Side-chain swaps in a nanobody against a Deinococcus DUF2171 protein

Target, a DUF2171 domain-containing protein from Deinococcus: MSNQEMRAMEQTLGTELRAKIVEHLPIKDLDGEHVGTVDRLEGDQIRLTKTEAMEGKDHSLKLSDVRSVDDLGVYLSKRQSELHF

Starting nanobody: QVKLQESGGGLVQPGESLTLSCAVSVRVSSLNFVGWYRQAPGKQREMVASITSTGLTIYLDSVKGRFTVSRDNTKNTVKLQMNSLKPEDTAIYYCNALRRRGRDHYDYWGQGTQVTVSS

Predicted structure:
Amino acid sequence: MSNQEMRAMEQTLGTELRAKIVEHLPIKDLDGEHVGTVDRLEGDQIRLTKTEAMEGKDHSLKLSDVRSVDDLGVYLSKRQSELHF
Amino acid sequence: QVKLQESGGGLVQPGESLTLSCAVSVRVSSLNFVGWYRQAPGKQREMVASITSTGLTIYLDSVKGRFTVSRDNTKNTVKLQMNSLKPEDTAIYYCNALRRRGRDHYDYWGQGTQVTVSS
Repeated sequence: MSNQEMRAMEQTLGTELRAKIVEHLPIKDLDGEHVGTVDRLEGDQIRLTKTEAMEGKDHSLKLSDVRSVDDLGVYLSKRQSELHF
Repeated sequence: QVKLQESGGGLVQPGESLTLSCAVSVRVSSLNFVGWYRQAPGKQREMVASITSTGLTIYLDSVKGRFTVSRDNTKNTVKLQMNSLKPEDTAIYYCNALRRRGRDHYDYWGQGTQVTVSS
């Protein structure tokens, strides 16, 4: 596989992953702990839904920390203690 | 802002049915997403069933065919019909809703209702 073909494949996989990250999906850390809920994807950041207790605090996760996505959730490659909000 | 109150939990035998209701303090049609989560002792909270503003539903694989989520816009409630209950369905069930305010979605949770299926 050429470097050009490899880059195109990586871009296609990134596009497919992005399309699955939709509002309402629960986000689970590596241990299965509920971290939060997807609000939206902005660039390479996944914005989380807010509560009134978090007013003025924006929480986001890096797309690079996503291991997989399905209809039931976004699954991270890190534990919650390793995430930077 | 938005208040959610679950009801309908209780103790049942395996194979029996329960209907959970979630009363919503705003028009349920104004919510972008409403769903049910559950958490059993010593386990992680998991999404069980959900319904979008357009009526699309998503179910946890282990409850498909047994559980049905629905909205009643007239009564401002969301319901979870639970049939063929099993001991592994024992958990606290939480109603959850998302509402868009400006660019952001806000997350609201009820206090939960206990469902116990005897073993």

In the starting model, the nanobody's CDR3 loop runs along target Asp39, Arg40 and Thr49 through Glu52, while CDR1 meets target His24 and the framework rests on target Pro26, His34 and Leu72. Numbering is sequential along each chain. All structures and binding outcomes here are computer predictions, not measurements. Swaps are always in the binder, and each mutant is built on and compared with the baseline, the best design so far.

1. The mutant has glutamine in place of Asn32, phenylalanine in place of Arg101 and proline in place of Asp104. Asn32 has no steady contact, Arg101 pairs with target Glu52, and Asp104 forms salt bridges to target Arg40 and Lys50. The combination is predicted to destabilize the complex greatly. No reliable pose emerges, perhaps because both charged partners are gone.

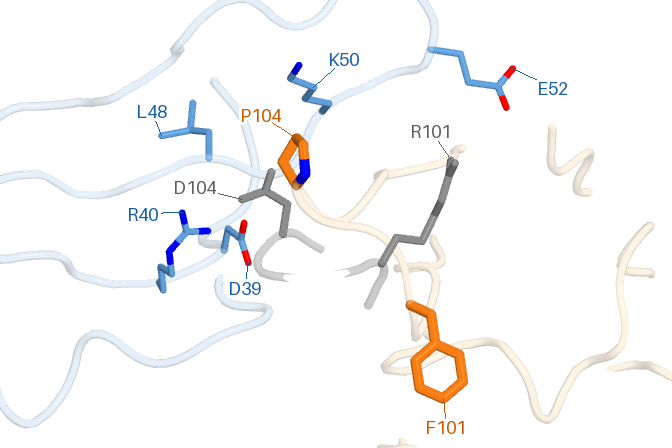
Pro104 and Phe101 near target Arg40, Lys50 and Glu52, with old side chains gray, new ones orange and target residues blue. Here and below, any dashes link polar atoms that lie close in one sampled model; the text follows the consensus of the predictions, so the two can differ.

2. Tyrosine goes in place of Phe33, isoleucine in place of Tyr59 and glutamine in place of Arg103. Phe33 packs against target His24, Tyr59 grazes target Leu72, and Arg103 pairs with target Glu42 beside target Arg40. Predicted stability is about unchanged, and the baseline stays. Tyr33 adds a hydrogen bond to target Glu23, and Gln103 keeps the backbone bond to Arg40. Losing the salt bridge may be offset by relief from like-charge repulsion.

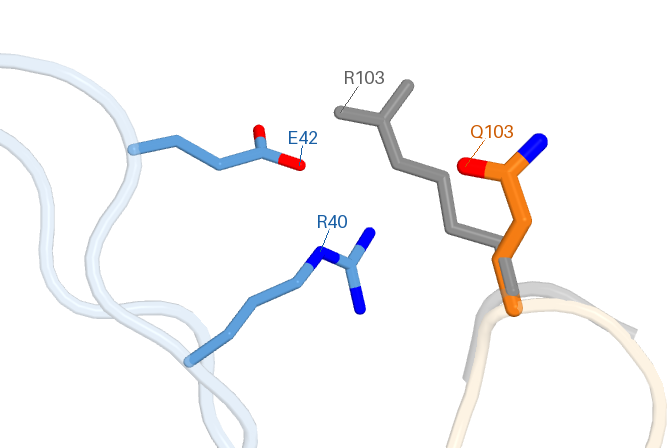
Glutamine in place of Arg103, near target Arg40 and Glu42.

3. Leucine stands in place of both Phe33, which lies against target His24, and Ile58, which brushes target His24, Asp71 and Leu72. The pair is predicted to destabilize the complex sharply. Leu33 still meets His24, but binder Met47 loses target Leu72 and binder Leu98 loses target Thr37, suggesting looser packing nearby.

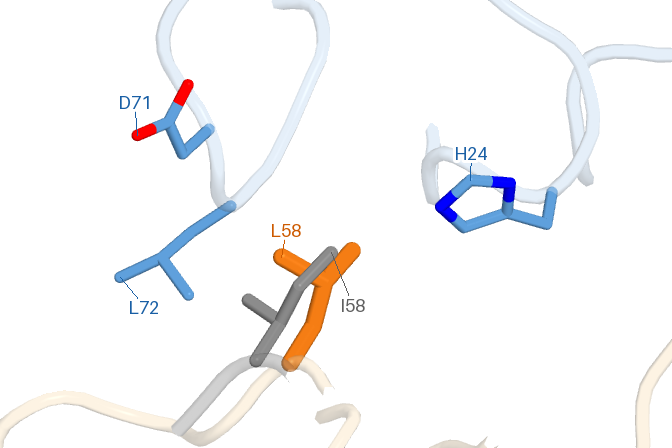
Leucine in place of Ile58, near target His24, Asp71 and Leu72.

4. This mutant carries leucine in place of the peripheral Ile58, aspartate in place of Leu98 and arginine in place of Asp104. Leu98 covers target His24, Thr37 and Thr49, and Asp104 bridges target Arg40 and Lys50. The swaps are predicted to destabilize the complex severely, leaving the pose uncertain. Burying an acid and facing two positive residues with a third could both be costly.

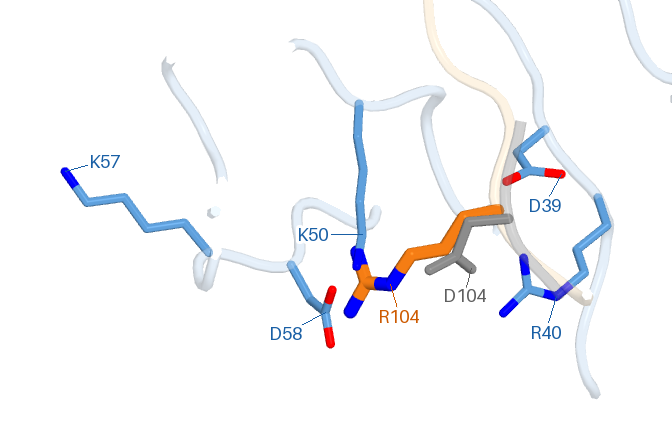
Arg104 overlaid on the baseline pose, near target Asp39, Arg40 and Lys50.

5. Leucine goes in place of His105, which hydrogen-bonds to target Asp39 and Lys50, and serine in place of Tyr106, which lies on target Lys50 and Thr51. Predicted stability hardly moves, so neither is kept. Leu105 retains the backbone bonds and packs against target Glu23, Asp39 and Thr49, while Ser106 only grazes Lys50. New salt bridges from binder Arg100 to Glu23 and Asp39 may compensate.

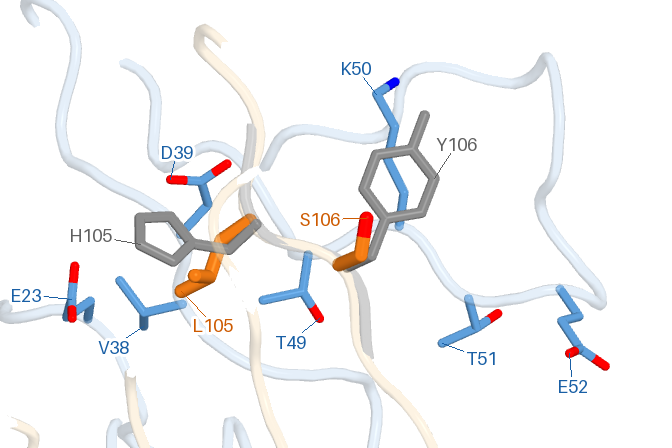
Leu105 and Ser106 near target Asp39, Thr49, Lys50 and Thr51.

6. The swaps are isoleucine in place of Leu98, lysine in place of Arg101 and isoleucine in place of Asp104. The originals touch, respectively, the target's His24 patch, Glu52, and Arg40 with Lys50. Together they are predicted to destabilize the complex heavily. No dependable pose forms, and the lost charge at 104 is a plausible cause.

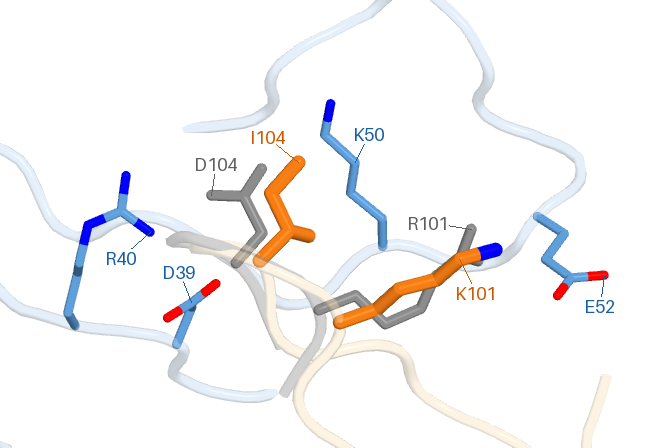
Ile104 and Lys101 near target Arg40, Lys50 and Glu52.

7. Asparagine goes in place of Phe33, methionine in place of Tyr59 and glutamate in place of Asp104, altering contacts with target His24, Leu72 and the Arg40–Lys50 pair, respectively. This is predicted to destabilize the complex greatly, with no settled pose. Glutamate preserves the charge, so length may matter at 104, though the companion swaps cloud the reading.

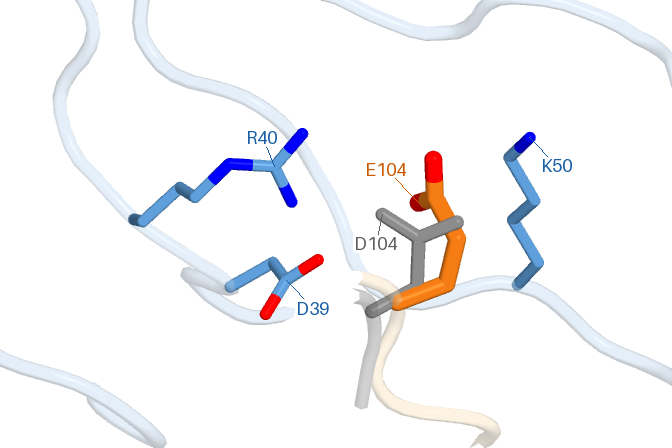
Glutamate in place of Asp104, near target Asp39, Arg40 and Lys50.

8. Threonine stands in place of Tyr106, which rests on target Lys50 and Thr51, and glutamate in place of Asp107, which hydrogen-bonds to target Thr49 and, by its backbone, Lys50. The prediction is essentially level, and the baseline holds. Glu107 bonds to both target Thr37 and Thr49, possibly balancing the packing that Thr106 gives up.

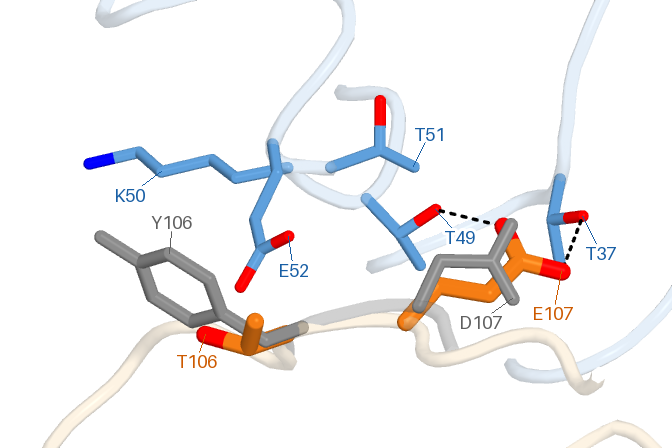
Glu107 and Thr106 near target Thr37, Thr49, Lys50 and Thr51.

9. Lysine goes in place of both Arg101 and Tyr106, and threonine in place of Asp104. Arg101 reaches target Glu52, and the other two flank target Lys50. The mutant is predicted to destabilize the complex severely. Its pose is unresolved, plausibly because an acid leaves and a positive charge arrives beside Lys50.

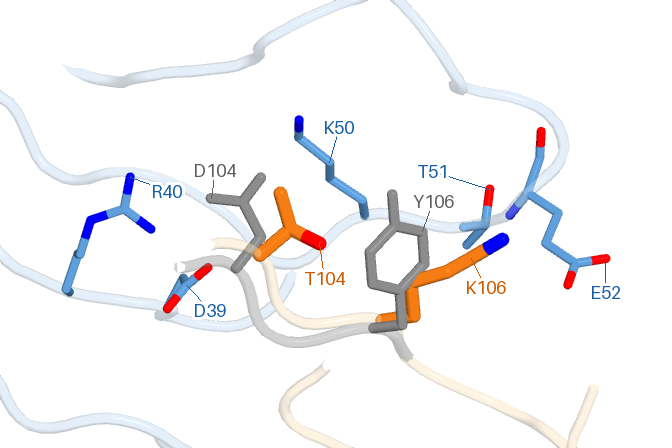
Thr104 and Lys106 overlaid on the baseline pose, near target Arg40, Lys50 and Thr51.

10. This mutant has tyrosine in place of Arg101, proline in place of Arg103 and aspartate in place of Tyr106, residues that meet target Glu52, Arg40 with Glu42, and Lys50 with Thr51, respectively. It is predicted to destabilize the complex markedly, and no trustworthy pose results. Proline lacks an amide hydrogen and may disrupt the backbone bond to Arg40.

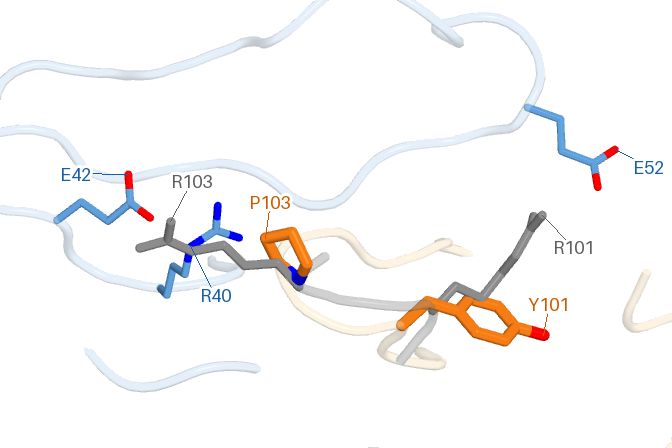
Pro103 and Tyr101 overlaid on the baseline pose, near target Arg40, Glu42 and Glu52.

11. Tyrosine goes in place of Phe33, valine in place of Tyr106 and glycine in place of Asp107, at contacts with target His24, Lys50 with Thr51, and Thr49, respectively. The set is predicted to destabilize the complex sharply. Tyr33 still covers His24, Val106 scarcely reaches Lys50, and Gly107 keeps only its backbone bond. Since small residues at 106 pass in mutants 5 and 8, suspicion falls on glycine.

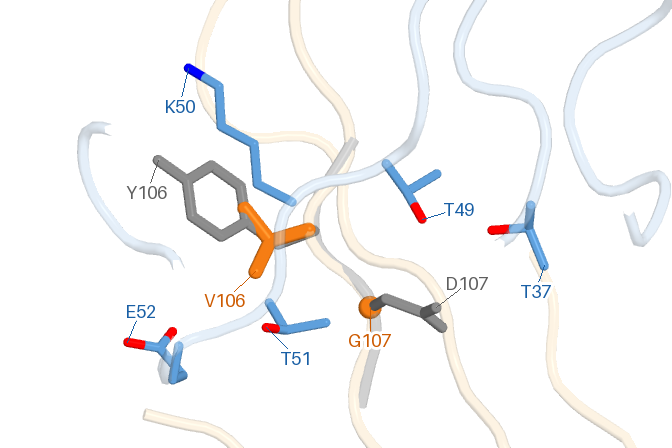
Gly107 and Val106 near target Thr37, Thr49, Lys50 and Thr51.

12. The swaps are methionine in place of Phe33, phenylalanine in place of Leu98 and tyrosine in place of Asp107. The first two originals share target His24, and the last two share target Thr49. These changes are predicted to destabilize the complex heavily. The pose is undetermined, and two rings may crowd Thr49.

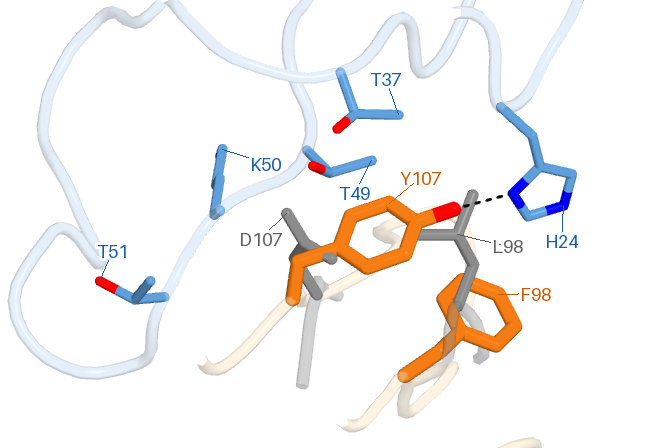
Tyr107 and Phe98 near target His24, Thr37 and Thr49.

13. Tryptophan goes in place of Leu98, phenylalanine in place of Arg101 and leucine in place of Arg103. Leu98 sits on target His24, Thr37 and Thr49, while the arginines pair with target Glu52 and Glu42. The trio is predicted to destabilize the complex greatly, with no credible pose. Tryptophan may not fit leucine's space, though both salt bridges also go.

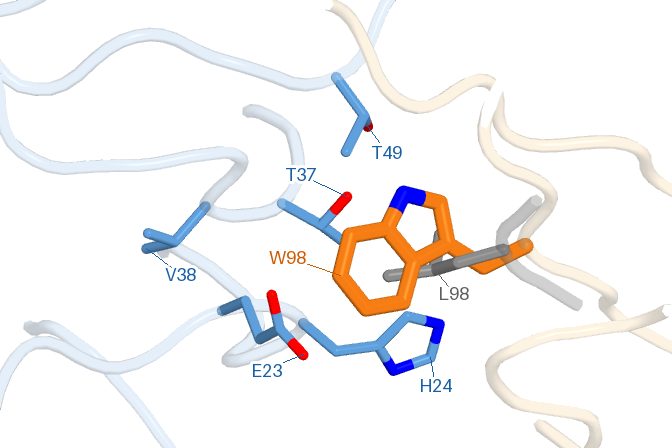
Tryptophan in place of Leu98, near target His24, Thr37 and Thr49.

14. Lysine stands in place of both Phe33 and Tyr106, with asparagine in place of Tyr59. The rings contact target His24 and Lys50 with Thr51, and Tyr59 skims target Leu72. This mutant is predicted to destabilize the complex severely. No clear pose remains, and repulsion between Lys106 and target Lys50 may contribute.

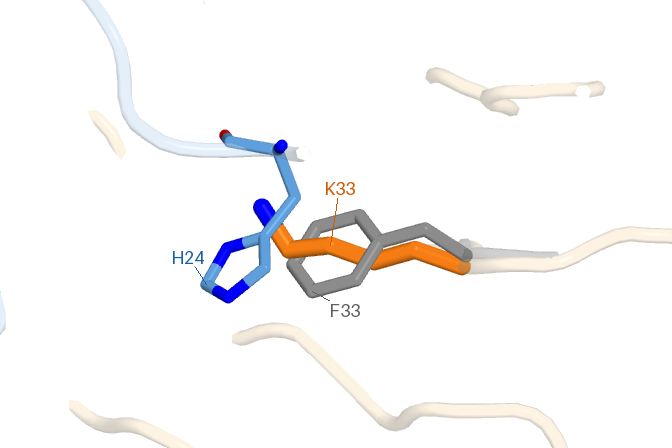
Lys33 overlaid on the baseline pose, near target His24.

15. Asparagine goes in place of Phe33, the partner of target His24, and tryptophan in place of Tyr106, which lies on target Lys50 and Thr51. The pair is predicted to stabilize the complex and becomes the baseline. Asn33 keeps the His24 contact, Trp106 extends to target Glu52 and Gly56, and binder Ser53 gains a hydrogen bond to target Glu23, although Arg101 loses its salt bridge. The broader ring probably helps, but is not tested alone.

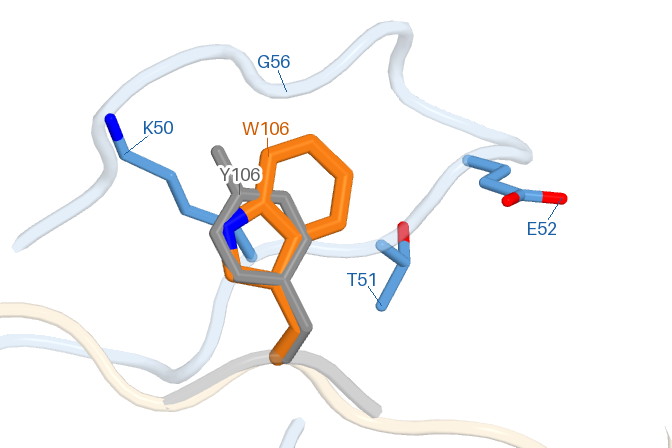
Tryptophan in place of Tyr106, near target Lys50, Thr51, Glu52 and Gly56.

16. The mutant has asparagine in place of both Ser50 and Asp107, and serine in place of Arg101. In this baseline, Ser50 hydrogen-bonds to target His24, Asp107 bonds to target Thr37 and Thr49, and Arg101 has no steady partner. The swaps are predicted to stabilize the complex, and all carry forward. Asn50 packs against His24, Asn107 keeps both threonine bonds, Ser101 stays free, and binder Leu98 reaches target Glu23. These contacts do not clearly explain the gain.

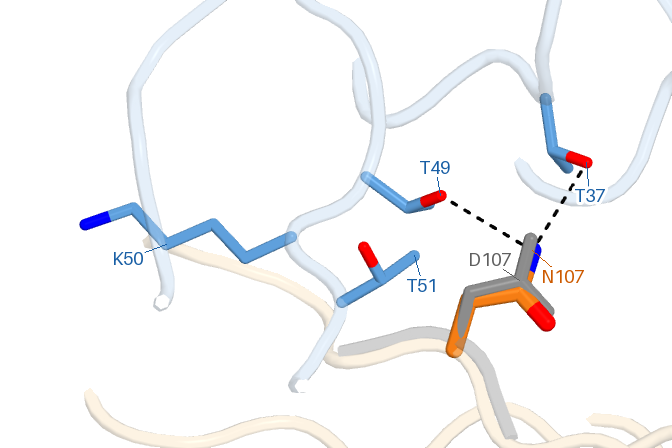
Asparagine in place of Asp107, near target Thr37, Thr49 and Lys50.

17. Leucine goes in place of both Asn33 and Tyr108, and phenylalanine in place of Asn107. Asn33 now bonds to target Glu23 beside His24, Asn107 bonds to the two target threonines, and Tyr108 brushes target Glu52. The result is predicted to destabilize the complex greatly, and the baseline stands. No reliable pose appears, perhaps because nonpolar side chains cannot replace those hydrogen bonds.

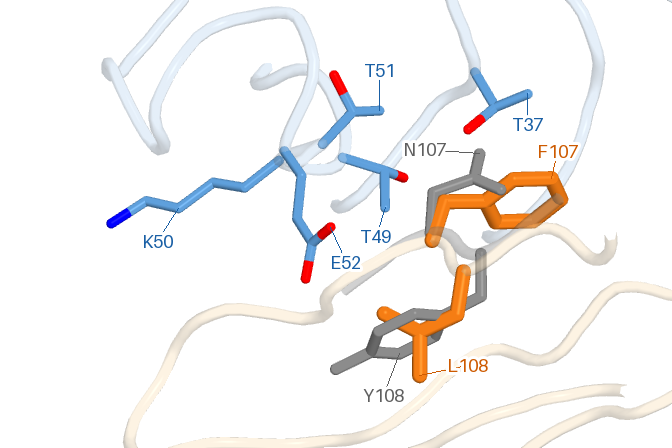
Phe107 and Leu108 near target Thr37, Thr49 and Glu52.

18. Threonine goes in place of Asn32, lysine in place of Ser53 and glutamate in place of Asn107. Asn32 has no steady contact, Ser53 bonds to target Glu23, and Asn107 bonds to target Thr37 and Thr49. These swaps are predicted to stabilize the complex and are kept. Lys53 forms a salt bridge with Glu23, Glu107 adds packing to its threonine bonds, and binder Asn33 bonds to target His24, while Thr32 stays free. The charge pair and closer packing may share the credit.

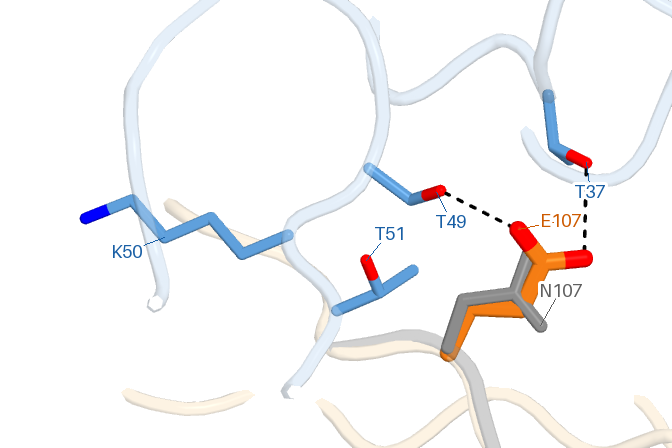
Glutamate in place of Asn107, near target Thr37, Thr49 and Lys50.

Mutant 18 is the best overall, with a confidently modelled interface and a predicted stability far above the start's. It combines Thr32, Asn33, Asn50, Lys53, Ser101, Trp106 and Glu107.

Final nanobody: QVKLQESGGGLVQPGESLTLSCAVSVRVSSLTNVGWYRQAPGKQREMVANITKTGLTIYLDSVKGRFTVSRDNTKNTVKLQMNSLKPEDTAIYYCNALRRSGRDHWEYWGQGTQVTVSS

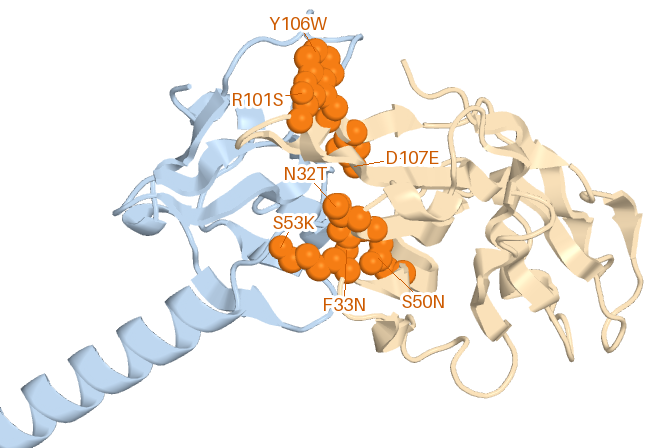
The final complex, with the target pale blue, the binder pale orange and side chains that differ from the start as orange spheres.

The predictions favor a CDR3 held by backbone hydrogen bonds to target Asp39, Arg40 and Lys50, with the framework resting on target Pro26 and Leu72. They favor keeping binder Asp104 between target Arg40 and Lys50, and binder Leu98 against target His24 and Thr49. Every mutant replacing either fares far worse, though always with other swaps present. Binder position 107 suits an acid or amide that bonds to target Thr37 and Thr49, and 106 suits tryptophan across target Lys50, Thr51 and Gly56. The best design also sets asparagines at binder positions 33 and 50 against target His24, and lysine at 53 against target Glu23. Arg101 appears dispensable, and His105 tolerates leucine. The predictions argue against proline at 103 or 104, charged residues at 106, glycine at 107, and aromatic rings at 98 or 107.